# Tuning an antibody against a RelE/ParE toxin

A phenylalanine on a helix, flanked by isoleucines and a valine, is the only aromatic residue in a binding site otherwise rich in charged side chains. It belongs to our target, a bacterial RelE/ParE family toxin from a type II toxin-antitoxin system. The binder is an antibody Fv. Nothing here is measured: every structure and outcome comes from a structure prediction model.

Target sequence: MYEIKIKPSALKEFKKLSDDIKGQIRSKVEQLREEPRHSGVSKLTGRNDVYRMRAGIYGVLFQVDDDEHIVRILSVRKRNKAYK

Starting antibody: VH: QVQLLESGGKLVKPGGSLRLSCAASGFTLSINDMIWIRQAPGKGLEWISYIDNNDGEKIYADSLMGRFTISRDNAKNSLYLQMNSLRTEDTAVYYCARHNFDVDFDTDEMTLNAHWGQGTLVTVSS VL: DIVMTQSPLSLPVTPGEPASISCRSSQSLVDSNGRTYLEWYLQKPGQSPQLLIYLASKRDSGVPDRFSGSGSGTDFTLKISRVEAEDAGVYYCMQSYQAPYTFGGGTKVEIK

Structure prediction before any mutation:
Amino acid sequence: MYEIKIKPSALKEFKKLSDDIKGQIRSKVEQLREEPRHSGVSKLTGRNDVYRMRAGIYGVLFQVDDDEHIVRILSVRKRNKAYK
Amino acid sequence: QVQLLESGGKLVKPGGSLRLSCAASGFTLSINDMIWIRQAPGKGLEWISYIDNNDGEKIYADSLMGRFTISRDNAKNSLYLQMNSLRTEDTAVYYCARHNFDVDFDTDEMTLNAHWGQGTLVTVSS
Amino acid sequence: DIVMTQSPLSLPVTPGEPASISCRSSQSLVDSNGRTYLEWYLQKPGQSPQLLIYLASKRDSGVPDRFSGSGSGTDFTLKISRVEAEDAGVYYCMQSYQAPYTFGGGTKVEIK
């Protein structure tokens, strides 16, 4: 299973969210522990092992390191500003 | 095992150029904060450059005066330092290092991954 | 730049005895969340530096518990409770609070 890490700046973003939104994000993050590249995620073009997923109206960017079995959350942003 | 291996250090005349390489194994280099540090013979340590794990933001020590460029190649899991207009005071062992802070999402504990390569010697002399 | 000042410059120690190294920064290394960005490294003869302590007081994985770091703000101390022969080398403090990251001048620990 993968350990979940979060970039300090992304943790700051996450902690400002309502408890309901935090719960939605935590639920989606649990899926990444077993399969970080499941069908509900998409890979960012031009960035190695960087992916995005949705949690309600929020987009979550994350990195995957298979050598160390970690997933690193990079950002948590409302979806129509987060991804290209 | 996390490993960093620098290469490319050699004797170069003043005004010359040299490219150092750093091969990483045991972790994905492109998603870690990476730094170059140097140590002149018999002297202390000097941080010289940084590239971040997100957008690839690059920061340089002012003492370099724009002569060095940090870069990475994700496919080769490698970090580079291009050194131009070399001077005798650039003589040093150059270290590549991982220096990346993370927070555990479950516990909020902050940790540091700091690993150094073996270093490669650059000598700038007539 | 943040200036890091170490003392002593040289520290001869008898095996089994304690050792203490001081580091001072020219400004606070504490962020708005209370984290203190001070690290300690050991460079053994002929080797590259290795991390001992980060965030002023946290031991890196695999570092023996005879090493401890303390301090906050601008004054920091590395202690070795019982020095062993393998602890010989040059100890550096480093701030990672803001770029450029800067190092202390080093403390050479010698086994008598």

Antibody residues carry HC for the heavy chain or LC for the light chain, and numbered residues without either tag are the toxin's. Numbering runs sequentially along each chain. Each variant makes one replacement in the reference, the best design so far.

## HC Phe105 to Ile

Q: HC Phe105, in CDR-H3, nestles among the toxin's Ile4, Ile6, Phe14, Arg26, Val29 and Ile73, and its backbone hydrogen-bonds to that of Ile4. What happens with isoleucine here?

A: The modelled interface deteriorates sharply, and the reference stays. The model cannot place this variant reliably, so there are no new contacts to read. Isoleucine branches right beside the backbone, a shape that may suit this spot poorly.

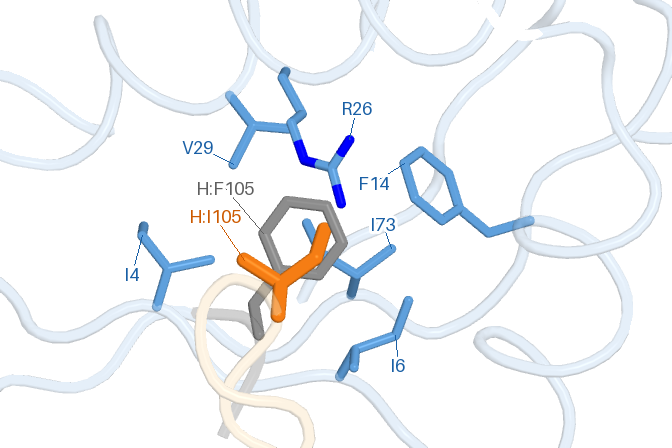
HC Phe105 to Ile, with the old side chain gray, the new one orange, and toxin residues including Ile4, Phe14 and Val29 blue. Each close-up shows one of several predicted models, with close polar atoms joined by dashes; a bond that most other predictions lack is treated as absent in the text.

## HC Asp102 to Ser

Q: HC Asp102, also in CDR-H3, lies against Lys5 and Arg72 and forms a salt bridge with the arginine. How does a small, neutral serine fare?

A: It scores far below the reference. Serine still touches Lys5 but loses Arg72. CDR-H1 also gives up contacts with Asp65 and Glu68, although HC Asp52 gains a salt bridge to Lys7. The missing charge pair with Arg72 is the likeliest cause.

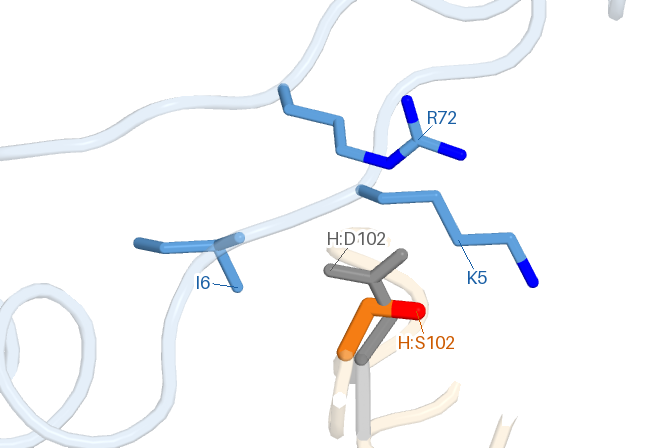
HC Asp102 to Ser, beside toxin Lys5, Ile6 and Arg72.

## HC Asp102 to Lys

Q: What if the same aspartate, next to Lys5 and paired with Arg72, becomes a lysine?

A: The modelled interface again deteriorates severely. No trustworthy pose emerges, but a positive charge between two positive toxin residues would be expected to repel them. Both replacements suggest that this position needs its acid.

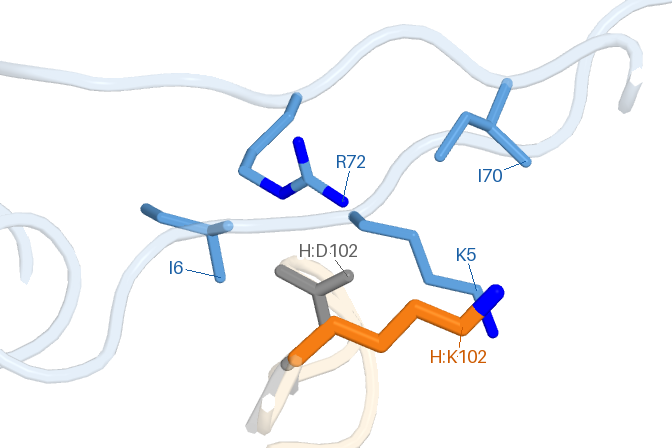
HC Asp102 to Lys, laid onto the reference pose, with toxin Lys5, Ile6, Ile70 and Arg72.

## HC Gly26 to Pro

Q: HC Gly26, in CDR-H1, only grazes Asp67 and Glu68 on a toxin loop. What does a rigid proline do?

A: The variant scores about level with the reference and is not kept. Proline brushes Asp67, while HC Phe27 leaves Glu68 and HC Thr28 loses its hydrogen bonds to Asp65. Those peripheral contacts appear to count for little.

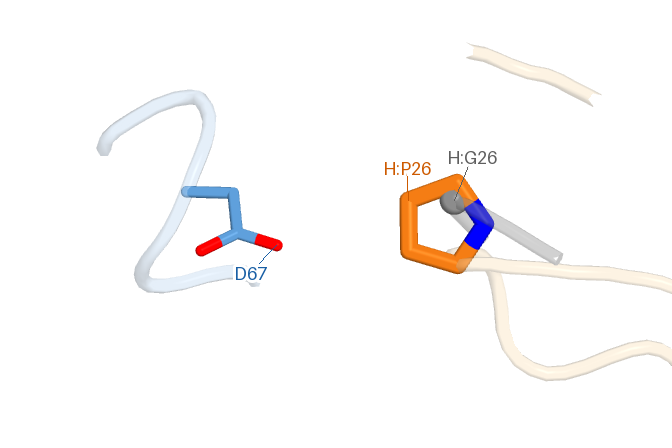
HC Gly26 to Pro near toxin Asp67, with the old binder laid onto the new pose.

## HC Asp106 to Glu

Q: HC Asp106, in CDR-H3, forms a salt bridge with Arg33 but also sits near the negative Glu30 on the same helix. Does a longer acid change anything?

A: The modelled interface is essentially unchanged in quality, and the reference stands. Glutamate keeps both the attraction and the repulsion, which probably explains the tie. New links from HC Asp52 to Lys7 and from the HC Phe105 backbone to Arg26 bring no net gain.

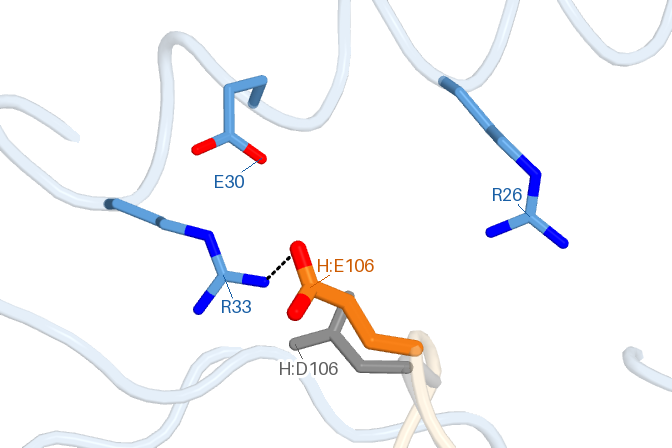
HC Asp106 to Glu, facing toxin Arg26, Glu30 and Arg33.

## HC Asp106 to Phe

Q: And if that aspartate, close to both Glu30 and Arg33, gives way to an uncharged aromatic ring?

A: The modelled interface improves, and this variant becomes the reference. The ring rests against Ile4, Val29, Glu30 and Arg33. Covering nonpolar surface and removing the repulsion with Glu30 seem to outweigh the lost bridge to Arg33. A few other contacts lapse, including the salt bridge from HC Asp104 to Lys5.

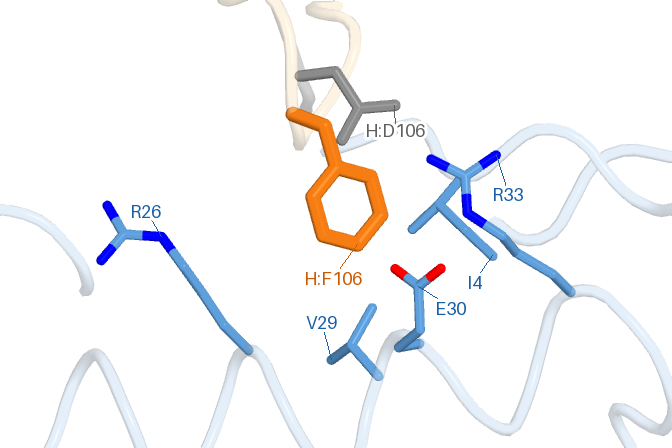
HC Asp106 to Phe, with toxin Ile4, Val29, Glu30 and Arg33.

## HC Asp104 to Glu

Q: In the new reference, HC Asp104 of CDR-H3 makes only glancing contact with Ile4 and Lys5. What comes of lengthening it by one carbon?

A: This variant scores below the reference and is dropped. Glutamate skims the same two residues, so the contacts do not explain the decline.

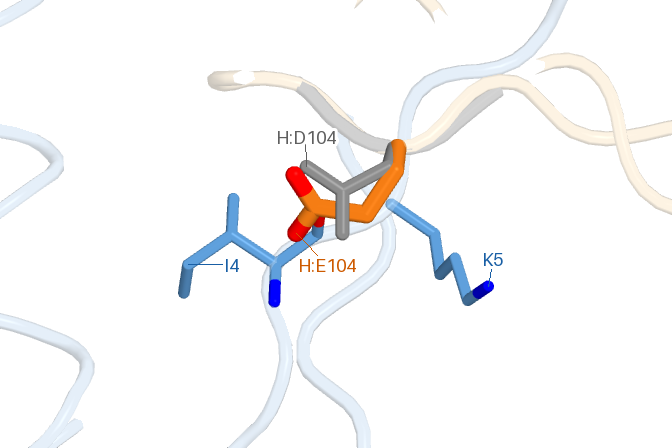
HC Asp104 to Glu, alongside toxin Ile4 and Lys5.

## HC Phe105 to Ile, beside HC Phe106

Q: HC Phe105 still fills the hydrophobic patch around Phe14 and pairs with the Ile4 backbone. How does isoleucine do with an aromatic neighbor?

A: The modelled interface deteriorates, so phenylalanine stays. Isoleucine touches Ile4, Ile6 and Phe14 and makes a backbone hydrogen bond to Arg26, but loses Val29, Ile73 and the backbone pairing with Ile4. Its branching may keep the loop from lying properly along the toxin's strand.

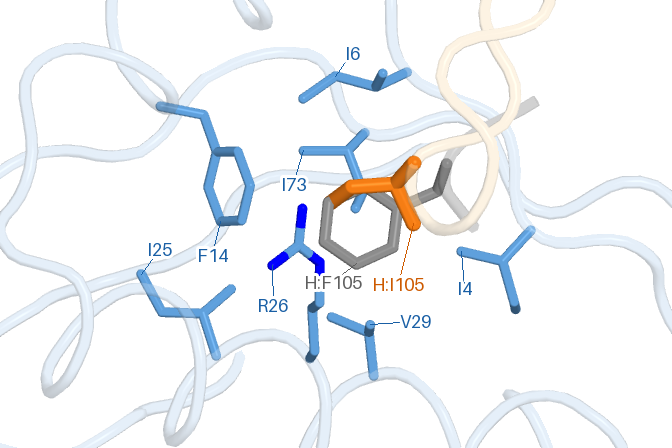
HC Phe105 to Ile, among toxin Ile4, Ile6, Phe14, Arg26, Val29 and Ile73.

## HC Asp104 to Tyr

Q: HC Asp104 hardly reaches Ile4 and Lys5. What does a bulky tyrosine do in its place?

A: It scores roughly the same as the reference, which is retained. Tyrosine settles against Glu3 and Lys5, yet the added contact brings no evident benefit. Negative charge does not seem essential here.

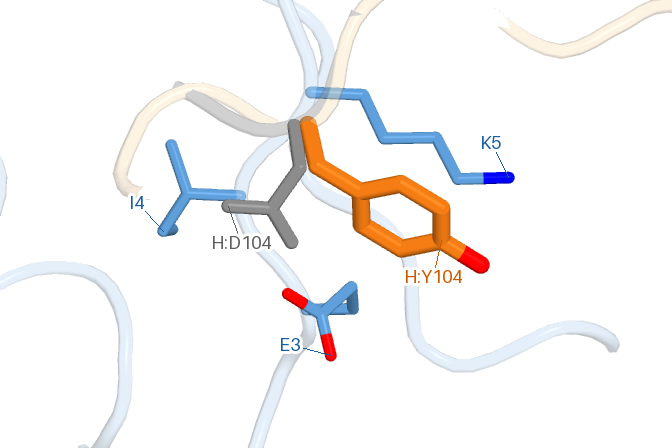
HC Asp104 to Tyr, next to toxin Glu3, Ile4 and Lys5.

## HC Ile31 to Leu

Q: HC Ile31, in CDR-H1, leans on Gln63 and Asp65 of a toxin strand. Does switching to its isomer matter?

A: The variant scores above the reference and takes its place, carrying HC Phe106 along. Leucine keeps both contacts and adds a backbone hydrogen bond to Arg72. HC Asp33 gains a salt bridge to Lys7 and HC Asn54 gains contacts with Arg47 and Leu74, while HC Phe27 and HC Thr28 let go of Glu68 and Asp65. Moving the branch away from the backbone may let these loops settle differently.

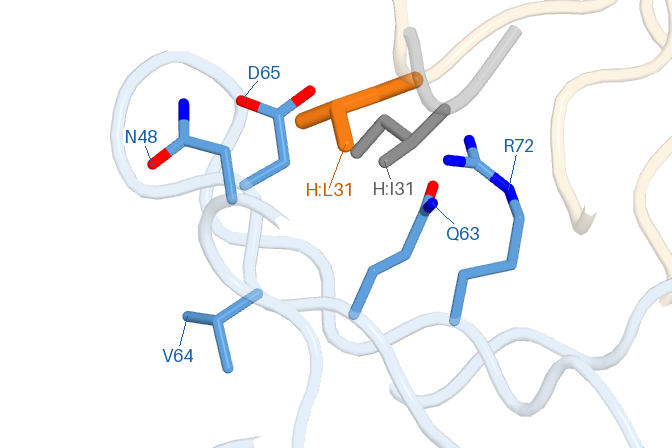
HC Ile31 to Leu, with toxin Gln63, Asp65 and Arg72.

## LC Asn33 to Gln

Q: LC Asn33, in CDR-L1, hydrogen-bonds to Lys15. What is the effect of a longer amide?

A: The modelled interface holds steady, and the reference is unchanged. Glutamine also hydrogen-bonds to Lys15, whose flexible side chain can presumably meet either length.

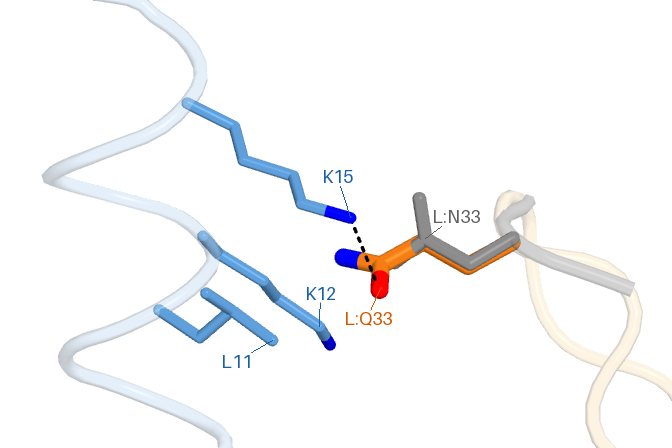
LC Asn33 to Gln, near toxin Leu11, Lys12 and Lys15.

## HC Asn54 to Glu

Q: HC Asn54, in CDR-H2, makes backbone and side-chain hydrogen bonds to Arg47 and touches Leu74. How does an acid fare in this positive neighborhood?

A: It scores well below the reference, a large loss. Glutamate leaves Arg47 and Leu74 to pair with Lys7. HC Asp33 and HC Asp52 both lose their bridges to that lysine, and HC Phe101 comes off Pro8. The new acid seems to compete for a partner that is already taken.

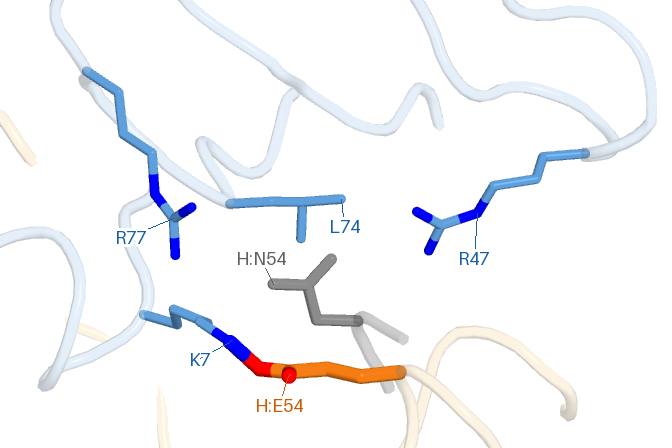
HC Asn54 to Glu, with toxin Lys7, Arg47, Leu74 and Arg77.

## HC Asn100 to Lys

Q: HC Asn100, in CDR-H3, sits just within reach of Arg72. What follows when it becomes lysine?

A: The modelled interface deteriorates, and asparagine stays. Lysine lies against Arg72, bringing two positive charges together. Their repulsion probably costs more than the added contact returns.

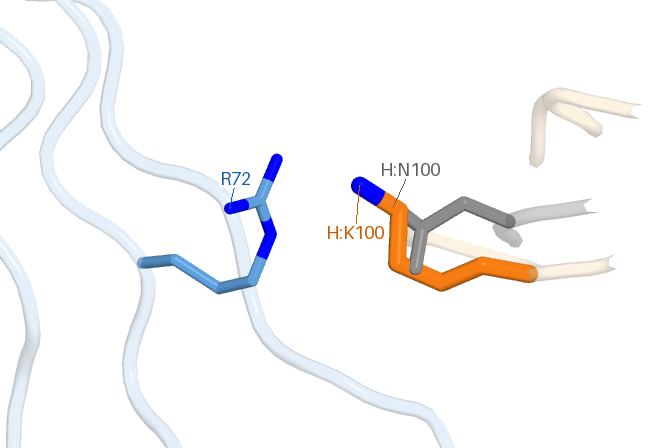
HC Asn100 to Lys, beside toxin Arg72.

## HC Phe105 to Leu

Q: HC Phe105 spans the patch from Ile4 and Phe14 to Val29 and Ile73, its backbone bonded to Ile4. How does leucine compare?

A: It scores on a par with the reference, which keeps its phenylalanine. Leucine touches Ile4, Ile6, Phe14 and Arg26. Like isoleucine it misses Val29 and Ile73, but it preserves the backbone bond to Ile4. That suggests the pairing matters more than the ring, although the two replacements are made in different references.

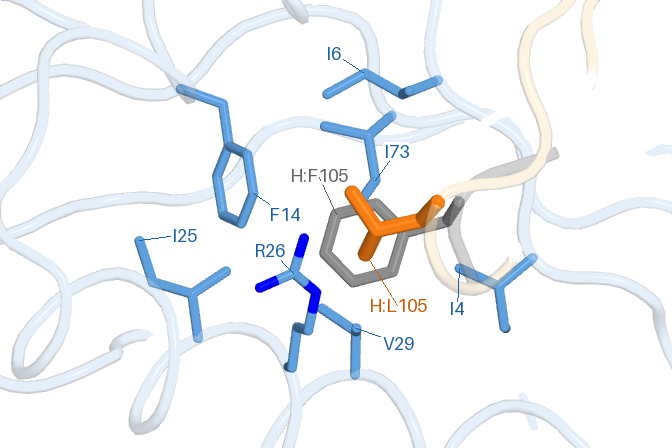
HC Phe105 to Leu, surrounded by toxin Ile4, Ile6, Phe14, Arg26, Val29 and Ile73.

## HC Met110 to Phe

Q: HC Met110, in CDR-H3, rests on Pro8. What happens when a ring replaces its flexible chain?

A: The modelled interface deteriorates, and the variant is set aside. Phenylalanine still meets Pro8, but the salt bridges to Lys7 and the HC Asn54 contact with Leu74 disappear. Meanwhile CDR-H1 regains contacts with Asp65 and Glu68, and HC Val103 reaches Pro8. The stiffer side chain may nudge the antibody into a less favorable seat.

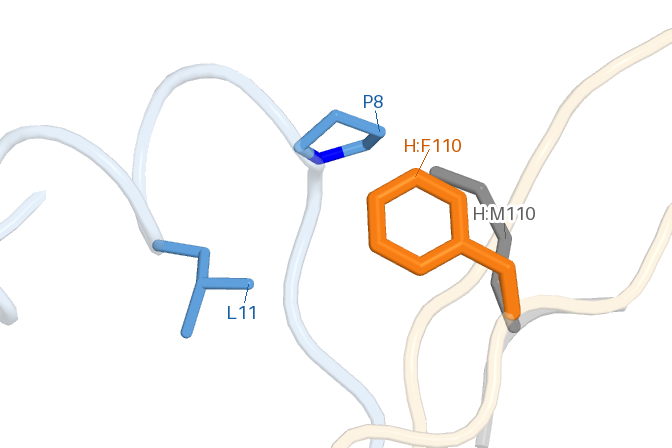
HC Met110 to Phe, with toxin Pro8 and Leu11.

## The design with HC Leu31 and HC Phe106

The best design carries two replacements, HC Asp106 to Phe and HC Ile31 to Leu. It scores far above the starting antibody, and its interface is predicted with confidence.

Final antibody: VH: QVQLLESGGKLVKPGGSLRLSCAASGFTLSLNDMIWIRQAPGKGLEWISYIDNNDGEKIYADSLMGRFTISRDNAKNSLYLQMNSLRTEDTAVYYCARHNFDVDFFTDEMTLNAHWGQGTLVTVSS VL: DIVMTQSPLSLPVTPGEPASISCRSSQSLVDSNGRTYLEWYLQKPGQSPQLLIYLASKRDSGVPDRFSGSGSGTDFTLKISRVEAEDAGVYYCMQSYQAPYTFGGGTKVEIK

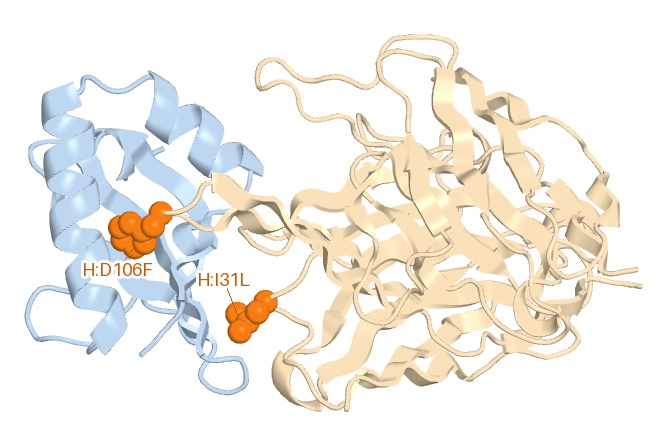
The whole final complex, with the toxin pale blue, the antibody pale orange, and HC Leu31 and HC Phe106 as orange spheres.

## What this toxin wants from a binder

The predictions favor a CDR-H3 that runs along the toxin's first strand, with backbone bonds from HC Val103 to Ile6 and from HC Phe105 to Ile4. HC position 105 suits phenylalanine or leucine against the Phe14 patch, and HC position 106 does better with a ring covering Ile4 and Val29 than with an acid.

Around that core, the model favors an aspartate at HC position 102 for Arg72, leucine at HC position 31 against Gln63 and Asp65, and asparagine at HC position 54 for Arg47, leaving Lys7 to HC Asp33 and HC Asp52. Methionine is preferred to phenylalanine at HC position 110. HC position 26 and LC position 33 tolerate the replacements tried, while HC position 104 accepts tyrosine but fares worse with glutamate.

The predictions argue against isoleucine at HC position 105, against removing the acid or adding positive charge beside Arg72, and against an extra acid that competes for Lys7.